Side-chain replacements in a nanobody against a fungal LisH domain-containing protein

A methionine just ahead of a short, acidic strand marked the binding site on the target, a LisH domain-containing protein from Agaricomycetes. The site also took in neighbouring helices and loops. All structures and effects on binding described here came from computation, and none was measured.

Target sequence: MAVLPGKSSSDPVDGNLAATYTLIYSFLTKHSHTKAAEALKKSAKDVVVLKDNMEVDGPSLDRIVKEWKTLAPK

Starting nanobody, numbered sequentially along the chain: QVQLVESGGGLVQAGGSLRLSCAASGFTVSSNDMYWYRQAPGKEREWVAAILAIGGTIRYADSVKGRFTISRDNAKNTVYLQMNSLKPEDTAVYYCNVAIRLGGFLTVFYWGQGTQVTVSA

The starting binder engaged mainly through CDR3. Its Leu102, Phe105 and Leu106 lay against a helical face of the target containing Ala19, while the backbones of its Thr107 and Phe109 hydrogen-bonded to those of the target's strand residues Asp57 and Glu55. Each trial was built on, and compared with, the running best, initially this design.

Binding after placing phenylalanine at Leu102 and methionine at Gly103 in the binder was predicted to be weaker. The leucine had rested on the target's Ala18 and Ala19, and the glycine had formed a backbone hydrogen bond with its Gly15. The variant had no reliable pose, so neither replacement could be singled out.

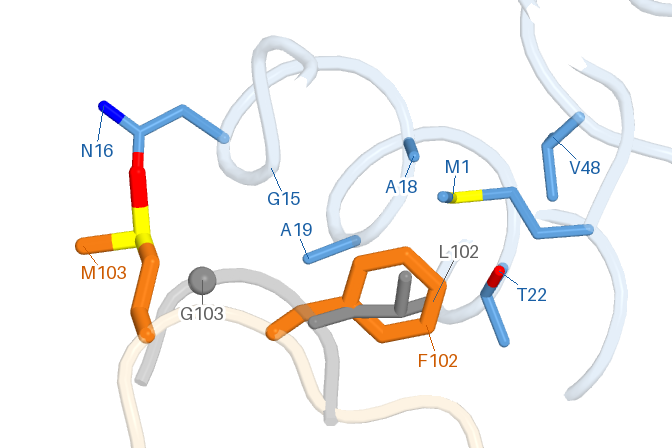
Phenylalanine in place of Leu102 and methionine in place of Gly103 near target Gly15, Ala18 and Ala19, with old side chains gray, new ones orange and target residues blue. Each close-up shows one of several predicted models, with close polar atoms joined by dashes; the description keeps to bonds found in a majority of the models.

For proline in place of Leu106 and leucine in place of Phe109, the computed binding verdict was unfavorable. Leu106 had bridged the target's helix (Ala19, Thr22, Leu23) and its Val56 and Gly58, while Phe109 had covered Glu55 and Asp57. No dependable pose emerged. Proline may have shortened that bridge or strained the loop, but it was not tested alone.

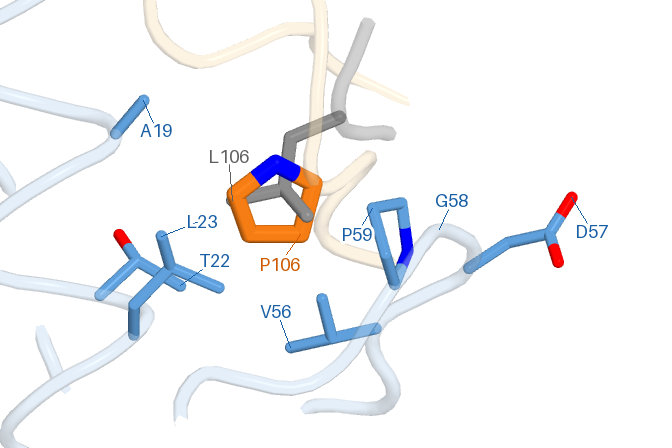
Proline in place of Leu106, laid onto the earlier pose near target Ala19, Thr22, Leu23 and Val56.

Checked in silico, phenylalanine in place of Val108 looked like a large downgrade. The valine had touched the target's Met54, whereas the variant could not be placed with confidence. The ring was plausibly too bulky for this position.

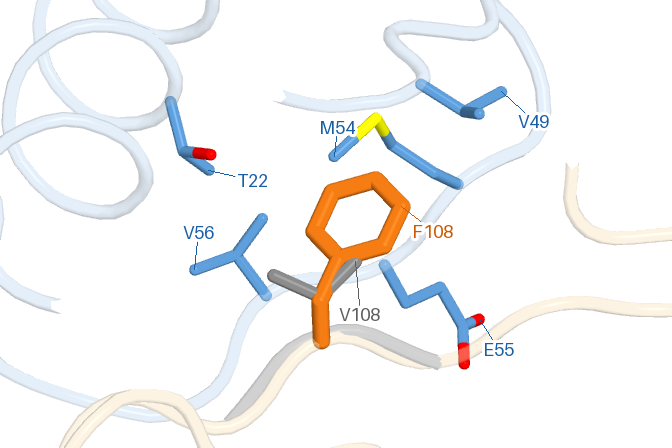
Phenylalanine in place of Val108, laid onto the earlier pose near target Thr22 and Met54.

With serine in place of Gly103, predicted binding was about the same. The backbone bond to the target's Gly15 gave way to glancing contact with Gly15, Asn16 and Ala19. As the pose moved, the binder's Leu102 reached Thr22 and its Tyr110 reached Met54, but its Phe105 left Ala19. Gains and losses apparently cancelled, and the starting design was kept.

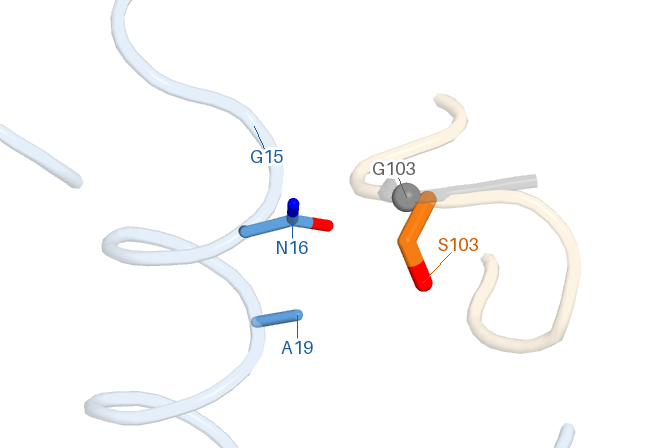
Serine in place of Gly103 near target Gly15, Asn16 and Ala19.

The computed verdict on isoleucine in place of Val108 and histidine in place of Phe109 was improved binding. Ile108 retained the target's Met54 and extended to Thr22. His109 kept the backbone bond to Glu55 and traded the phenyl ring's packing for a hydrogen bond to Asp57, a reasonable fit for an acidic strand. The binder also shifted, bringing its Tyr110 against Lys51 and Met54. Credit could not be divided, and both replacements entered the running best.

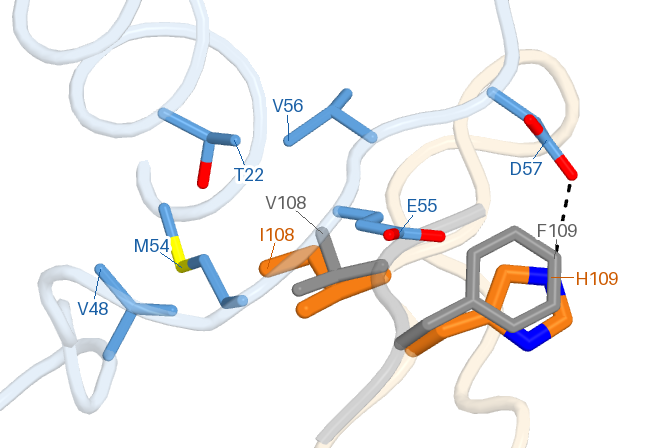
Isoleucine in place of Val108 and histidine in place of Phe109 near target Thr22, Met54, Glu55 and Asp57.

Tyrosine in place of Phe105 with glutamate in place of Thr107 was modelled as a major setback. Phe105 had lain on the target's Ala19, Leu23 and Pro59, and Thr107 had paired with the Asp57 backbone. The variant had no trustworthy pose. A hydroxyl on a nonpolar patch, or a negative charge beside Asp57, could have been responsible.

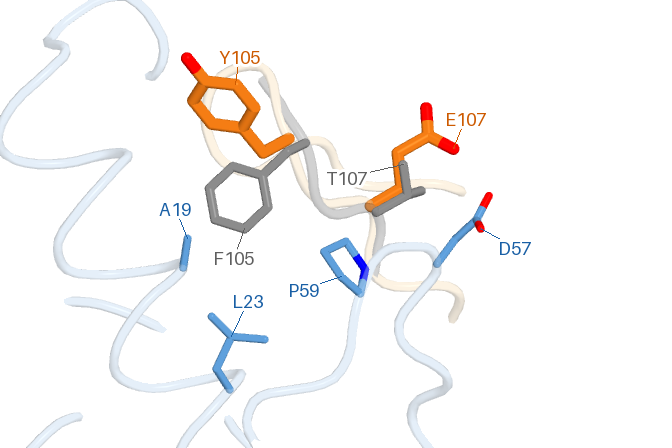
Tyrosine in place of Phe105 and glutamate in place of Thr107 near target Leu23, Asp57 and Pro59.

Binding with isoleucine in place of Gly103 was predicted to be stronger. In the running best the glycine only grazed the target's Gly15 and Asn16, whereas isoleucine settled onto Gly15 and Ala19. These small residues presumably left room for nonpolar bulk that serine had not supplied. The binder's Leu102 gained Thr22, its Leu106 gained Val56, and its Phe105 moved from Ala19 and Leu23 to Ile64, while its His109 lost the bond to Asp57. Ile103 was carried forward.

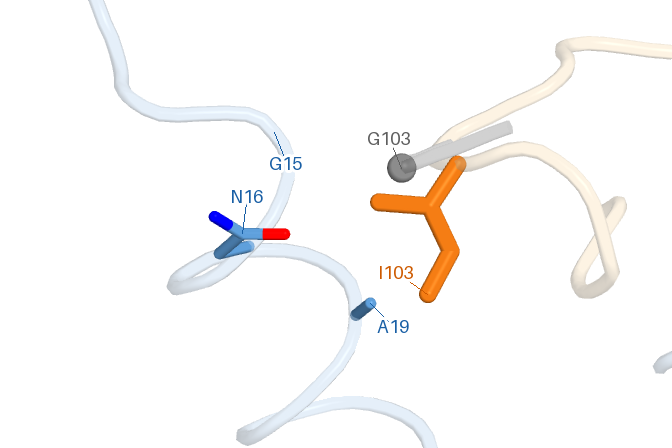
Isoleucine in place of Gly103 near target Gly15, Asn16 and Ala19.

For tryptophan in place of Phe105, the computed binding verdict was favorable. Phenylalanine had been touching the target's Pro59 and Ile64, and tryptophan held both while recovering Leu23. The broader ring appeared to span this hydrophobic patch more fully, and it joined the running best.

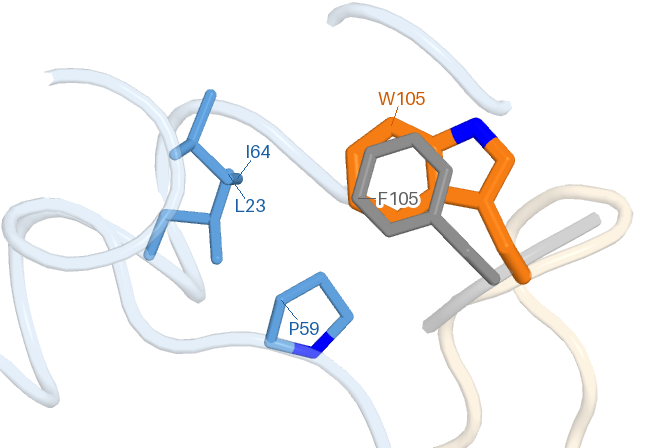
Tryptophan in place of Phe105 near target Leu23, Pro59 and Ile64.

Evaluated in silico, tryptophan in place of Tyr110 appeared to be a severe downgrade. Tyrosine had rested on the target's Val49 and Met54 and hydrogen-bonded to the Val49 backbone. Tryptophan added contact with Lys51 and Asn53 but lost that bond, and the binder's framework residue Val2 lost its hold on Val49 and Lys51. New contacts elsewhere evidently did not compensate.

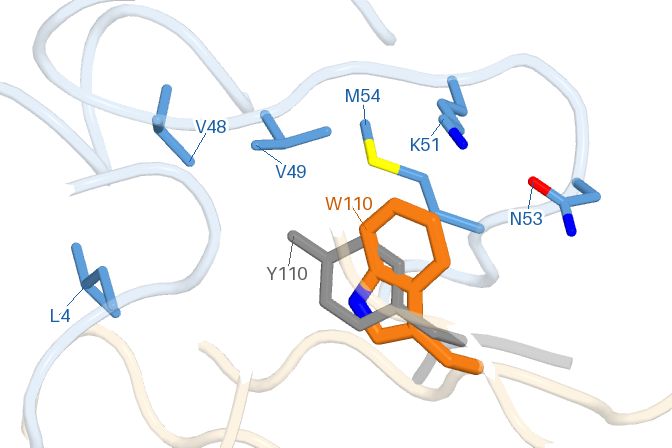
Tryptophan in place of Tyr110 near target Val49, Lys51, Asn53 and Met54.

With lysine in place of His109, binding was expected to be weaker. Both residues made the same backbone bond to the target's Glu55, and lysine formed no salt bridge despite the nearby acids. The contacts did not explain the decline.

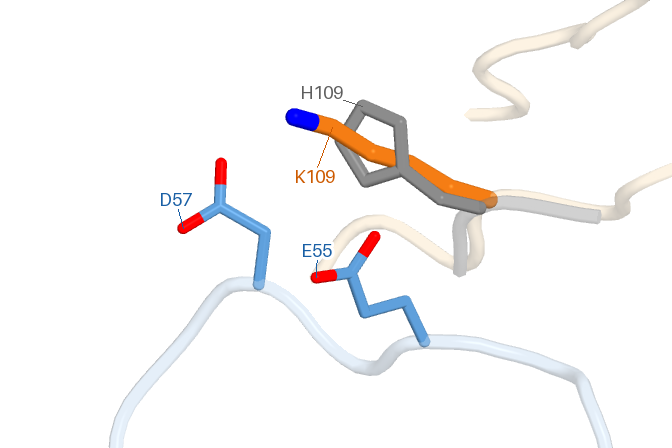
Lysine in place of His109 near target Glu55 and Asp57.

The computed verdict on valine in place of Trp105 and threonine in place of His109 was much worse binding. No credible pose remained in which to compare contacts. Valine was probably too short to span the target's Leu23, Pro59 and Ile64 as tryptophan had, although threonine, at the position paired with Glu55, may have contributed.

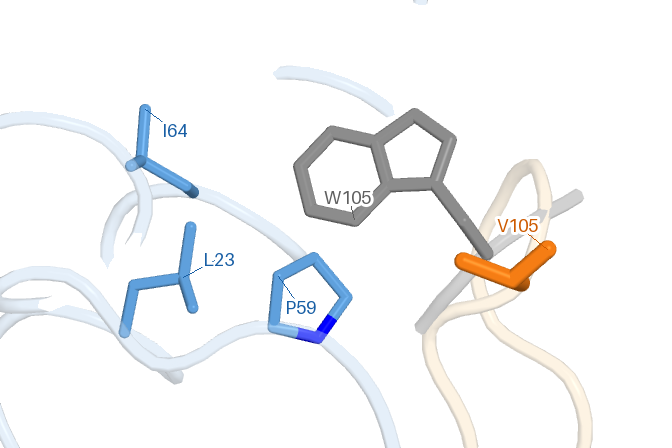
Valine in place of Trp105 near target Leu23, Pro59 and Ile64.

Valine in place of Ile108 with lysine in place of His109 was modelled as a steep downgrade. Contacts with the target's Thr22 and Met54 persisted, as did the backbone bond to Glu55. Because lysine alone had cost less, isoleucine's extra carbon seemed to matter, perhaps through a snugger fit against the same partners.

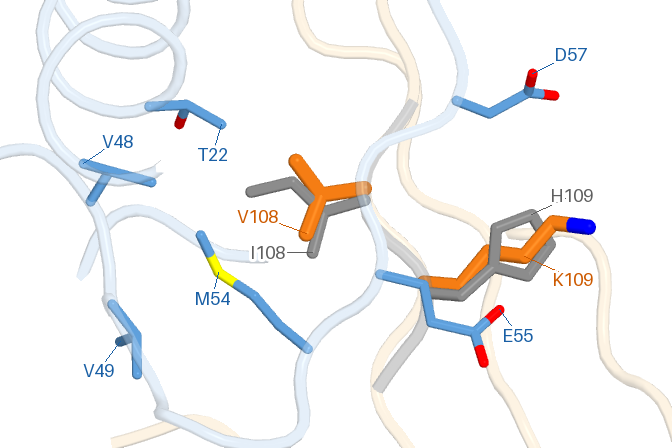
Valine in place of Ile108 and lysine in place of His109 near target Thr22, Met54 and Glu55.

Binding with tyrosine in place of Trp105 and lysine in place of Thr107 was predicted to be far weaker. Lys107 kept the backbone bond to the target's Asp57 and added a salt bridge to it, but Tyr105 held only Pro59, leaving Leu23 and Ile64. The binder's Ile103 also lost Ala19, and its Leu106 lost Thr22 and Val56. The lost nonpolar packing seemingly outweighed the charge pair.

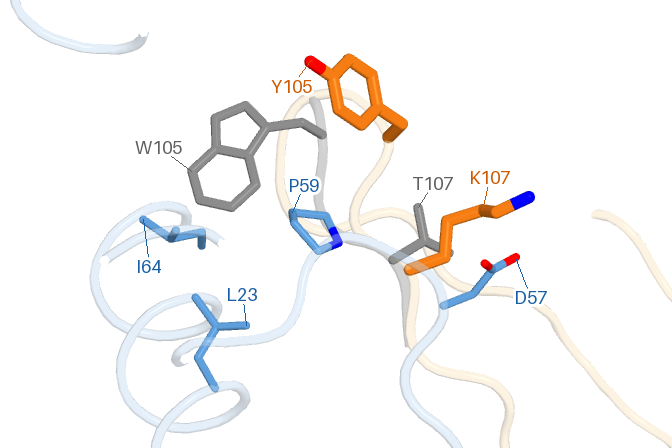
Tyrosine in place of Trp105 and lysine in place of Thr107 near target Leu23, Asp57, Pro59 and Ile64.

For threonine in place of Phe27, in CDR1, the computed verdict was poorer binding. Neither residue touched the target consistently, so the contacts offered no explanation. The ring may have supported the nanobody's own loops.

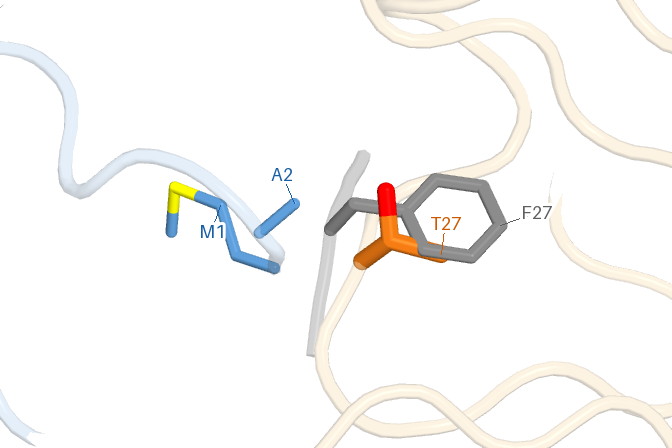
Threonine in place of Phe27, with target Met1 and Ala2.

Checked in silico, phenylalanine in place of Tyr110 looked like a large downgrade. The ring touched the target's Lys51 and Met54 but lost both packing and hydrogen bonding at Val49, and the binder's Ile108 slid from Thr22 and Met54 to Val56. Together with the tryptophan result, this suggested that the tyrosine hydroxyl anchored this end of CDR3.

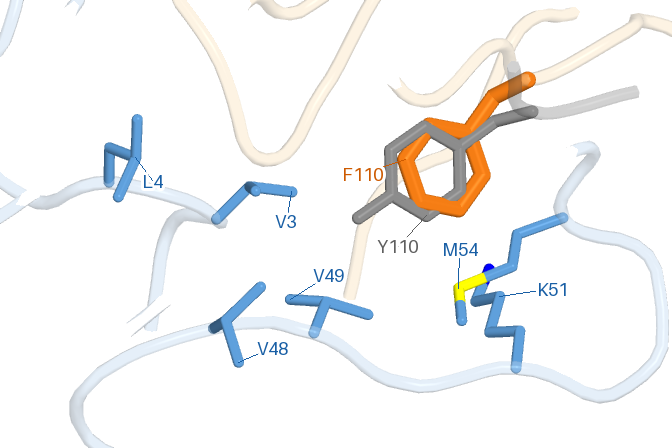
Phenylalanine in place of Tyr110 near target Val49, Lys51 and Met54.

With tyrosine in place of Trp105 and histidine in place of Thr107, predicted binding was much weaker. His107 preserved the backbone bond to the target's Asp57, but Tyr105 left the hydrophobic patch and merely brushed Asp57 and Gly58. The binder's Leu106 again lost Thr22 and Val56. Tyr105 was a recurring suspect, though it was never tested without a change at position 107.

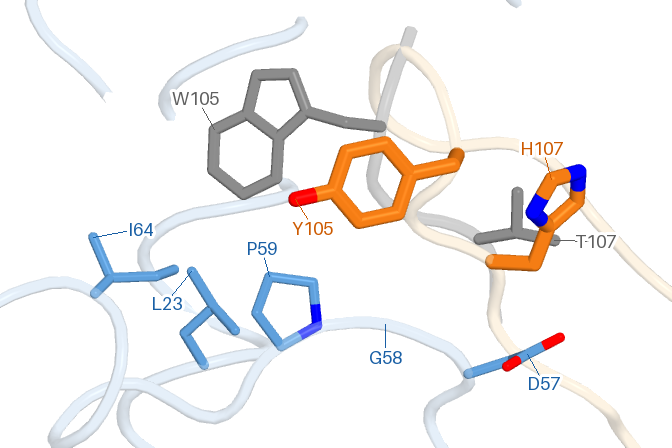
Tyrosine in place of Trp105 and histidine in place of Thr107 near target Leu23, Asp57, Gly58 and Pro59.

The best design overall carried Ile103, Trp105, Ile108 and His109. It was predicted to bind far better than the starting nanobody, with moderate confidence in the modelled interface.

Final sequence: QVQLVESGGGLVQAGGSLRLSCAASGFTVSSNDMYWYRQAPGKEREWVAAILAIGGTIRYADSVKGRFTISRDNAKNTVYLQMNSLKPEDTAVYYCNVAIRLIGWLTIHYWGQGTQVTVSA

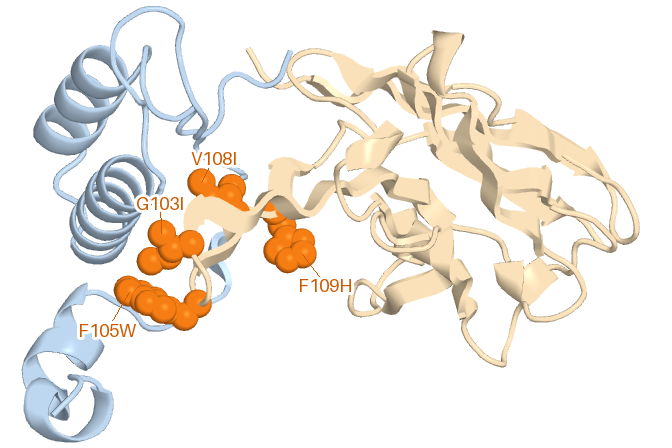
The final complex, with the target pale blue, the binder pale orange and side chains that differ from the start as orange spheres.

For this target, the predictions favored a CDR3 that paired its backbone with the Glu55 to Asp57 strand while covering the adjoining surface with well-fitted nonpolar side chains. In the binder, that meant isoleucine at 103 over the target's Gly15 and Ala19, tryptophan at 105 across Leu23, Pro59 and Ile64, and isoleucine at 108 against Thr22 and Met54. Leucines at 102 and 106 stayed on the helix, Thr107 and His109 supplied the strand pairing, and tyrosine at 110 bonded to the Val49 backbone. The predictions argued against phenylalanine at 108, lysine at 109, other aromatics at 110 and threonine at 27. On evidence from paired replacements only, they also discouraged smaller or more polar residues at 105, proline at 106 and charged residues at 107.